Ranking nanobody variants against an OmpR/PhoB-type domain

The target is an OmpR/PhoB-type domain-containing protein from Bacteroidota: MNMQTEFKIGDYVFDFRKRTLTYGGETRKLTTREAELLLIFCENMGELVERSFILKKLWGYDDFFNARSMDVFITKLRKYLGQDENVQLCNVRGKGYKLVTDKSC

The starting binder is a nanobody (numbered sequentially, like the target): EVQLVESGGGLVQPGGSLRLSCAASGFVFYLYVMSWVRQAPGKGLEWIGRIGILSPTKYNPSLQSLVTISRDNSKNTLYLQMNSLRAEDTATYYCARRDNYTSELAYWGQGTTVTVSS

Modelled complex:
Amino acid sequence: MNMQTEFKIGDYVFDFRKRTLTYGGETRKLTTREAELLLIFCENMGELVERSFILKKLWGYDDFFNARSMDVFITKLRKYLGQDENVQLCNVRGKGYKLVTDKSC
Amino acid sequence: EVQLVESGGGLVQPGGSLRLSCAASGFVFYLYVMSWVRQAPGKGLEWIGRIGILSPTKYNPSLQSLVTISRDNSKNTLYLQMNSLRAEDTATYYCARRDNYTSELAYWGQGTTVTVSS
Repeated sequence: MNMQTEFKIGDYVFDFRKRTLTYGGETRKLTTREAELLLIFCENMGELVERSFILKKLWGYDDFFNARSMDVFITKLRKYLGQDENVQLCNVRGKGYKLVTDKSC
Repeated sequence: EVQLVESGGGLVQPGGSLRLSCAASGFVFYLYVMSWVRQAPGKGLEWIGRIGILSPTKYNPSLQSLVTISRDNSKNTLYLQMNSLRAEDTATYYCARRDNYTSELAYWGQGTTVTVSS
């Protein structure tokens, strides 16, 4: 069975089931949490995703320690997506994040 | 073969409630964003909302107080709960599957008709 599980992020291809992020023929394997976080942004491309939602969904509840853990993953995703200059994971003024593919941060 | 079959429509009185179902087959249901859309007689399509894989359910702001979308991945079924129904909610209700790569609503059911009338 050939099931499409890939998301397009500018020139990146993200496969959630395989937990891979591919750019220019080079593939990076993601941890489970990295893939889950990126999936949430892909499901909501160009739209605000609130910090509190992400923390509750992926960490179980919104507290100081989980927020610090999430910030590490956000930083990692920004680094992984840095090869496409049009792709940005923007802060939205203390509310959350937005993934864009058109430099619109 | 991707198939989406809506059910649960019918005649309901104003102020009533109704739950619609969408039975899905031919794809790995839990890996897809699913949507509900409706079309009142003689009107265009109106987006009701979507339910994601991990992300929050999102609703048309004009409908969010009246509807709840849920899914049961173990039964490959999408649901639409509607409350406090009004005559203007008379429509054919469709479920649709979003293409994960293009983000387009590529597959649609045949629809189920809801009539709100006293």

Every structure and every effect on binding described here comes from computation rather than experiment.

1. Introducing Y101→N into the binder's CDR3 sharply lowers its predicted affinity. In the starting design, the tyrosine lies against target Q4, E6 and K8, where a loop runs into a strand. Asparagine is smaller and more polar, so it probably covers this stretch poorly, although the variant cannot be placed reliably on the target. The starting design remains the running best.

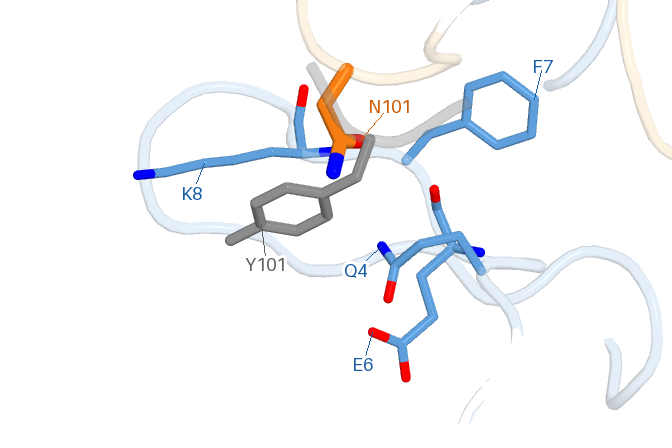
Y101→N beside target Q4, E6, F7 and K8, with the old side chain in gray, the new one in orange and target residues in blue. The close-ups each come from a single predicted structure, whose polar contacts are dashed; some don't hold up in repeat predictions, and the text doesn't count them.

2. The sequence containing N100→L is predicted to bind much more loosely. This CDR3 asparagine rests against target F7. Leucine might seem a natural partner for an aromatic ring, but the variant has no dependable binding mode. The loop may need a compact, polar residue here, and N100 stays.

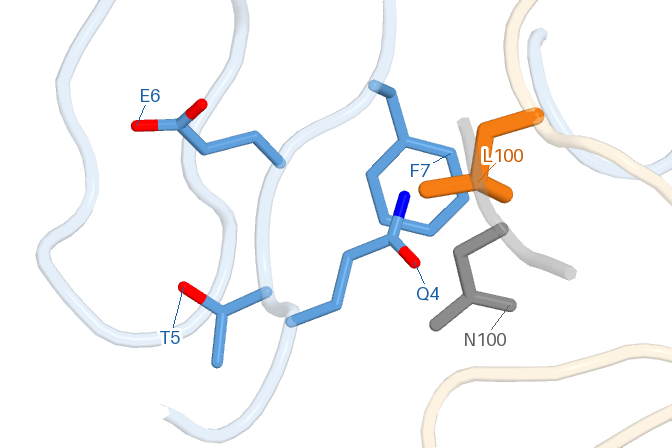
N100→L beside target Q4, T5, E6 and F7.

3. For L54→Q + P56→L, the prediction is far looser binding than the running best. In CDR2, L54 nestles among target helix residues E36, L39, I40 and K57, while P56 lies against target F53. Glutamine brings a polar amide to a largely hydrophobic contact, and replacing proline frees the loop's backbone. Either could be responsible, and the modelled complex is too uncertain to separate them. Neither is kept.

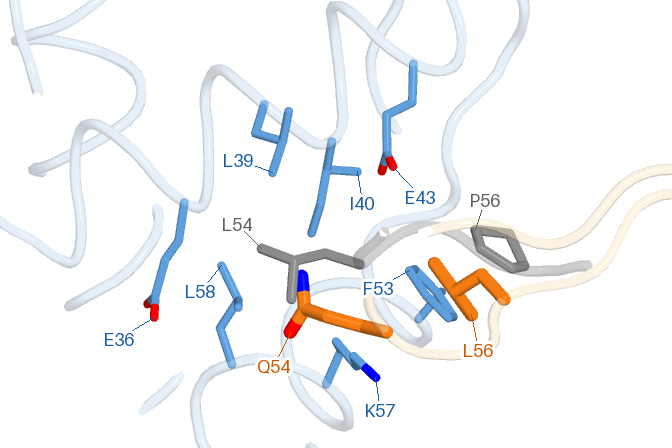
L54→Q + P56→L, overlaid on the earlier design's pose, with target E36, L39, I40, E43, F53 and K57.

4. The Y101→V variant is computed to form a much weaker complex than the running best. Valine is hydrophobic, but probably too short to span target Q4, E6 and K8 as the tyrosine does. No trustworthy placement shows what it touches instead, and the starting design stands.

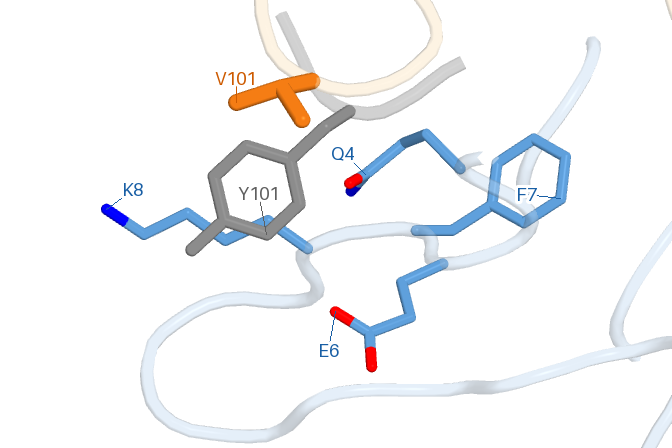
Y101→V, overlaid on the earlier design's pose, with target Q4, E6, F7 and K8.

5. Carrying L54→N, the binder is severely impaired in predicted binding, and the mutation is dropped. The new contacts are uncertain, but this time position 54 changes alone. The likely lesson is that target L39 and I40, together with the hydrocarbon portions of E36 and K57, need a nonpolar partner that a short amide cannot supply.

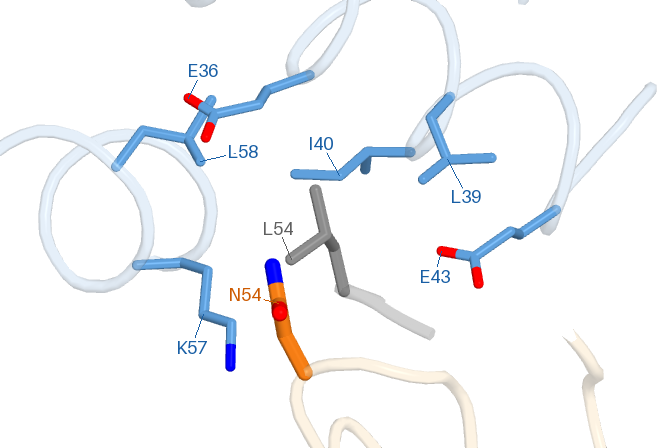
L54→N, overlaid on the earlier design's pose, with target E36, L39, I40, E43 and K57.

6. Once L54→N + Y101→F is introduced, the binder is expected to be far weaker, and again no reliable complex emerges. Phenylalanine preserves the ring that lay against target Q4, E6 and K8, while asparagine removes the leucine from the target's helices. Since L54→N is very damaging alone, this variant says little about F101. Both mutations are discarded.

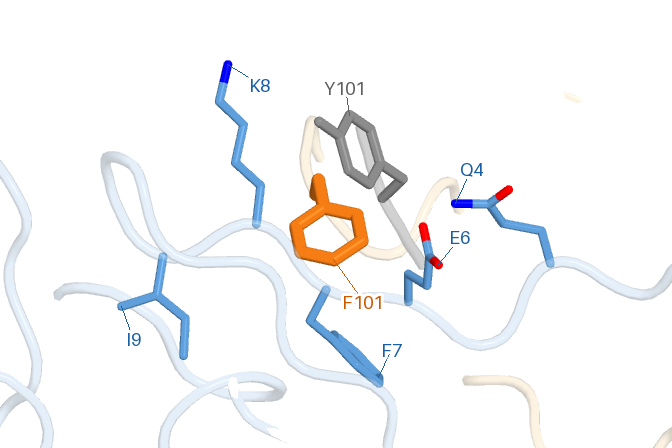
Y101→F, overlaid on the earlier design's pose, with target Q4, E6, F7, K8 and I9.

7. Introducing G52→A + Y101→V greatly raises predicted affinity, and this variant becomes the running best. In CDR2, A52 only grazes target E43, as the glycine did, and V101 keeps just the contact with target K8. Binder S55 gains packing against target F53, while R50 loses its salt bridge to target E47 and I53 its packing against target E43. Because Y101→V alone fares badly in variant 4, the alanine makes the difference, at least alongside valine. The contacts do not explain why, but alanine may steady CDR2 by restricting its backbone.

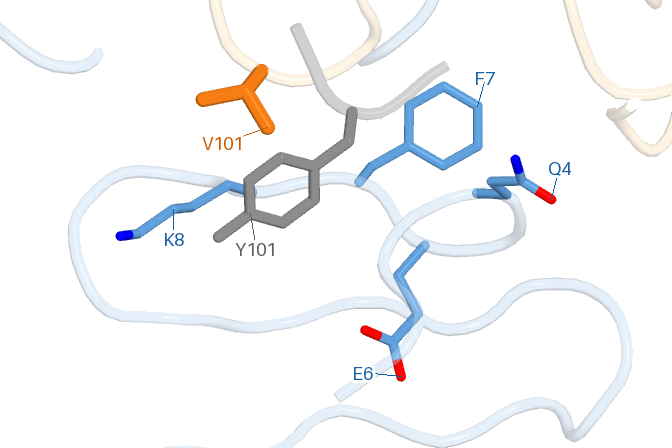
Y101→V beside target Q4, E6, F7 and K8.

8. The sequence containing V28→T is modelled as binding much more loosely. In the running best, this CDR1 valine sits against target T5, whereas threonine only brushes target Q4 and R17. Binder S55 also loses its contact with target F53. Valine and threonine have nearly the same shape, which suggests that a hydroxyl is a poor substitute for a methyl here. V28 stays.

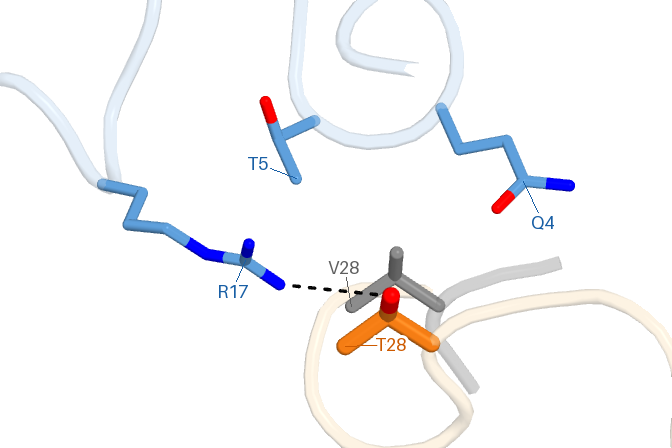
V28→T beside target Q4, T5 and R17.

9. For N100→Q, much looser binding than the running best is predicted. Glutamine still touches target F7, but binder G26 loses a backbone hydrogen bond to target Q4 and S55 leaves target F53. New contacts from V28 to target M3 and from R50 to the target E43 backbone apparently do not compensate. With leucine also disfavored, position 100 seems to need asparagine's particular size and polarity, and N100 is retained.

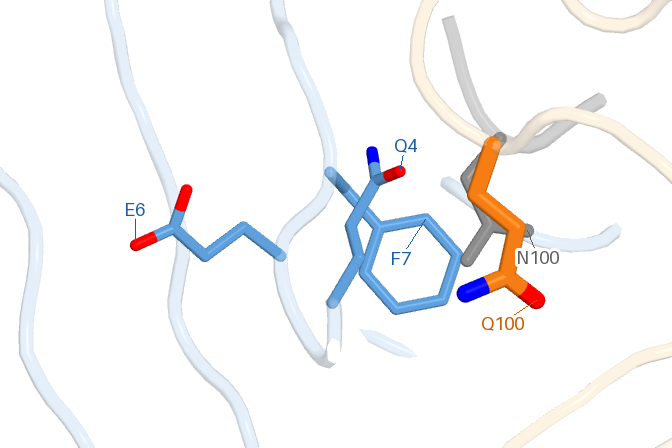
N100→Q beside target Q4, E6 and F7.

10. The complex between the target and the I53→L variant is predicted to be far tighter, making it the running best. This CDR2 residue keeps its backbone hydrogen bond to target E43 but gives up packing against target L39. The gains appear in CDR1, where V28 forms a backbone-to-backbone hydrogen bond with target Q4, and Y32 both touches target T5 and bonds to its backbone. Contacts from binder G26, S55 and N100 are lost. Leucine branches farther from the backbone than isoleucine, which may let the whole binder settle differently.

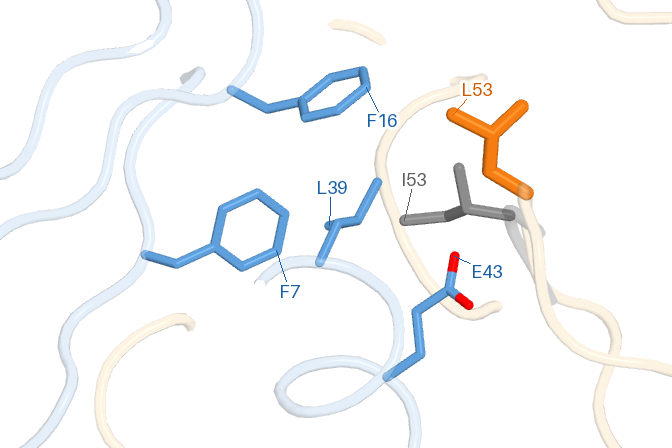
I53→L beside target F7, F16, L39 and E43.

11. Carrying L53→R, the binder falls far below the running best in computed binding. Arginine keeps the backbone bond to target E43 and even restores contact with target L39, so the contacts do not account for the drop. One possibility is the cost of partly burying a charge beside a hydrophobic residue. L53 is kept.

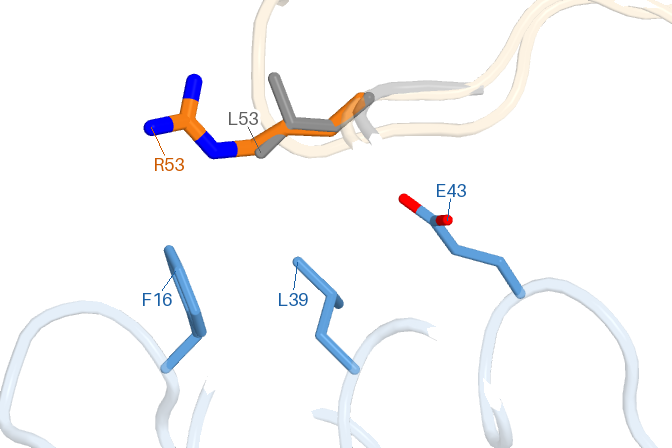
L53→R beside target F16, L39 and E43.

12. Once L31→D + Y32→L is introduced into CDR1, predicted binding becomes weaker. D31 forms a salt bridge with target R17 and still touches target F16, but loses target T5. Y32 had bonded to the backbone of target Q4, T5 and E6 and lain against Q4, T5 and F7, whereas leucine merely skims target T5 and R17. Losing that network plausibly outweighs the new charge pair, though neither mutation is tested alone. Neither is carried forward.

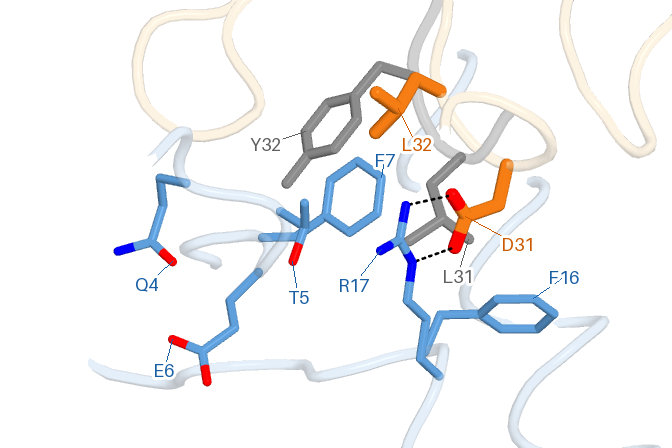
L31→D + Y32→L beside target Q4, T5, E6, F7, F16 and R17.

13. Introducing R50→L into CDR2 greatly lowers the modelled affinity. Arginine hydrogen-bonds to target N44 and the backbone of target E43, at the end of a helix, while leucine makes no lasting contact. Binder K58 and R98 pick up bonds nearby, but CDR1 loses several contacts. The site appears to call for a long hydrogen-bond donor, and R50 stays.

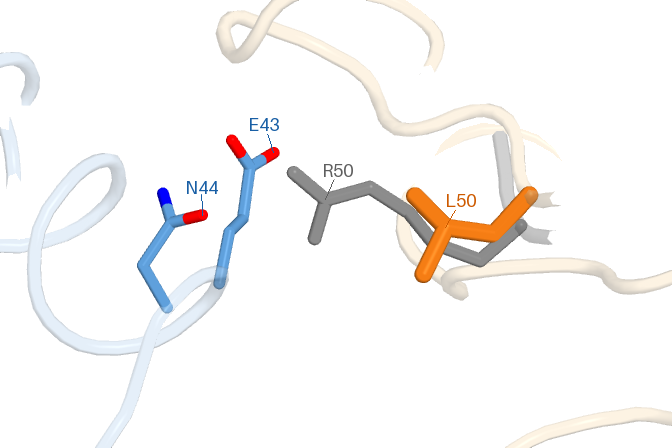
R50→L beside target E43 and N44.

14. The sequence containing V28→L is predicted to bind with about the same tightness. Leucine preserves the backbone bond to target Q4 and the packing against T5, and also reaches target R17. Binder G26 adds a backbone bond to target Q4. Taken with the threonine result, this suggests that nonpolar character matters more here than exact size. The running best keeps V28.

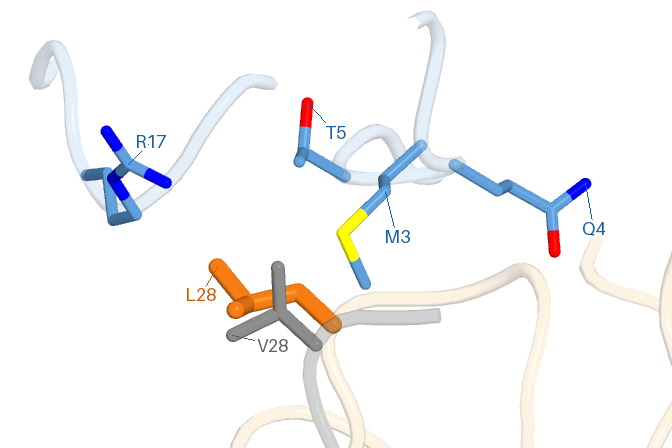
V28→L beside target M3, Q4, T5 and R17.

15. For F27→L, the computed result is looser binding than the running best. This CDR1 phenylalanine has only glancing contact with target M3 and Q4, and leucine has none that persists. Its neighbors are affected too, with V28 losing its backbone bond to target Q4 and Y32 its hold on target T5. The ring may help shape the loop, and it is retained.

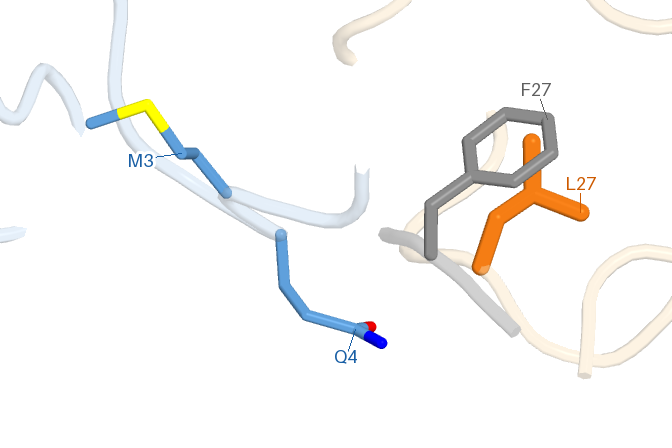
F27→L beside target M3 and Q4.

16. The V28→N + K58→Q variant is expected to form a less tight complex than the running best. N28 loses both the packing against target T5 and the backbone bond to Q4. In CDR2, neutral Q58 gives up lysine's salt bridge with target E47, although binder R50 forms one in its place. Both losses are plausible causes, their shares are unknown, and the pair is set aside.

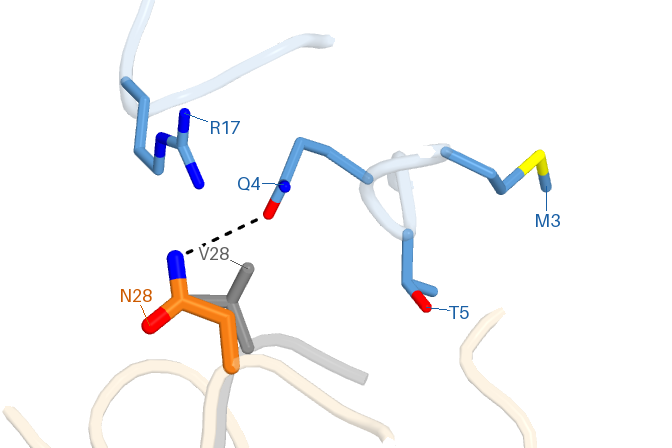
V28→N beside target M3, Q4, T5 and R17.

17. Carrying S103→T in CDR3, the binder has poorer predicted binding than the running best. Serine just reaches target M45, while threonine holds no stable contact. Binder R98 and N100 gain contacts as V28 and Y32 lose some. Branching next to the backbone may shift the loop without adding useful reach. The mutation is not kept.

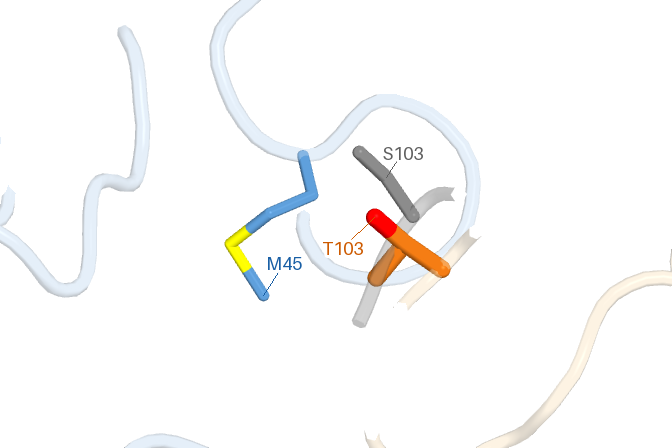
S103→T beside target M45.

18. Once S103→Y is introduced, the nanobody becomes a tighter predicted binder and the new running best. Where serine hardly met target M45, tyrosine lies against target K8, C42 and M45 and hydrogen-bonds to the K8 backbone. Binder R98 gains contacts with target C42 and E43, and N100 regains target F7. The long ring probably fills a space that serine and threonine cannot. Some CDR1 contacts go, including the backbone bond from V28 to target Q4, so that bond is evidently dispensable here.

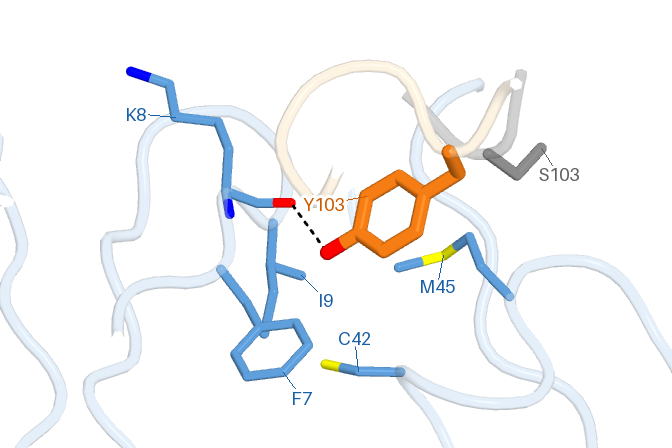
S103→Y beside target F7, K8, I9, C42 and M45.

The best design overall carries G52→A + I53→L + Y101→V + S103→Y. Its interface is modelled with confidence, and it is predicted to bind far better than the start: EVQLVESGGGLVQPGGSLRLSCAASGFVFYLYVMSWVRQAPGKGLEWIGRIALLSPTKYNPSLQSLVTISRDNSKNTLYLQMNSLRAEDTATYYCARRDNVTYELAYWGQGTTVTVSS

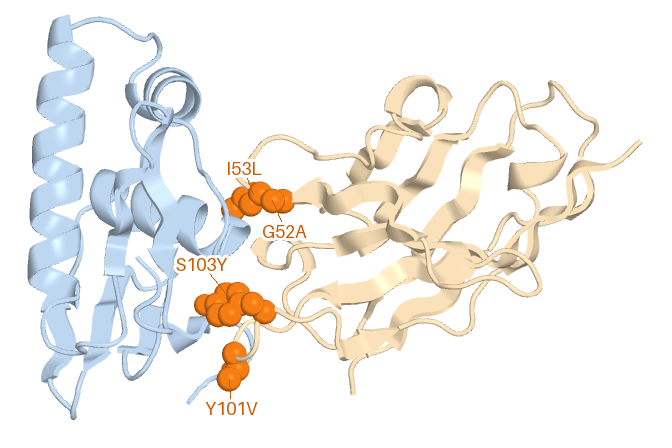
The whole final complex, with the target in pale blue, the binder in pale orange and the side chains that differ from the start as orange spheres.

The predictions favor a binder that holds the target's helices with CDR2 and its N-terminal loop and strand with CDR1 and CDR3. Target E43 is the hub, bonding to the backbone of binder residues 53 to 55. Around it, the favored residues are a hydrophobic L54 against target L39 and I40, a long donor at R50 for target E43 and N44, alanine at 52 and leucine at 53. Binder P56 meets target F53 and K58 pairs with target E47, though neither is tested alone.

In CDR1, the predictions favor an aromatic F27 and a nonpolar valine or leucine at 28, with L31 and Y32 kept together against target Q4, T5 and F16. In CDR3, they favor asparagine at 100 and a tyrosine at 103 that bridges target K8 and M45. Valine at 101 is supported only in combination with A52.

They disfavor polar side chains at binder positions 28 and 54, arginine at 53, leucine at 27 or 50, leucine or glutamine at 100, threonine at 103, and shrinking Y101 on its own. An added contact or salt bridge does not by itself raise predicted affinity, so each mutation is best judged across the whole interface.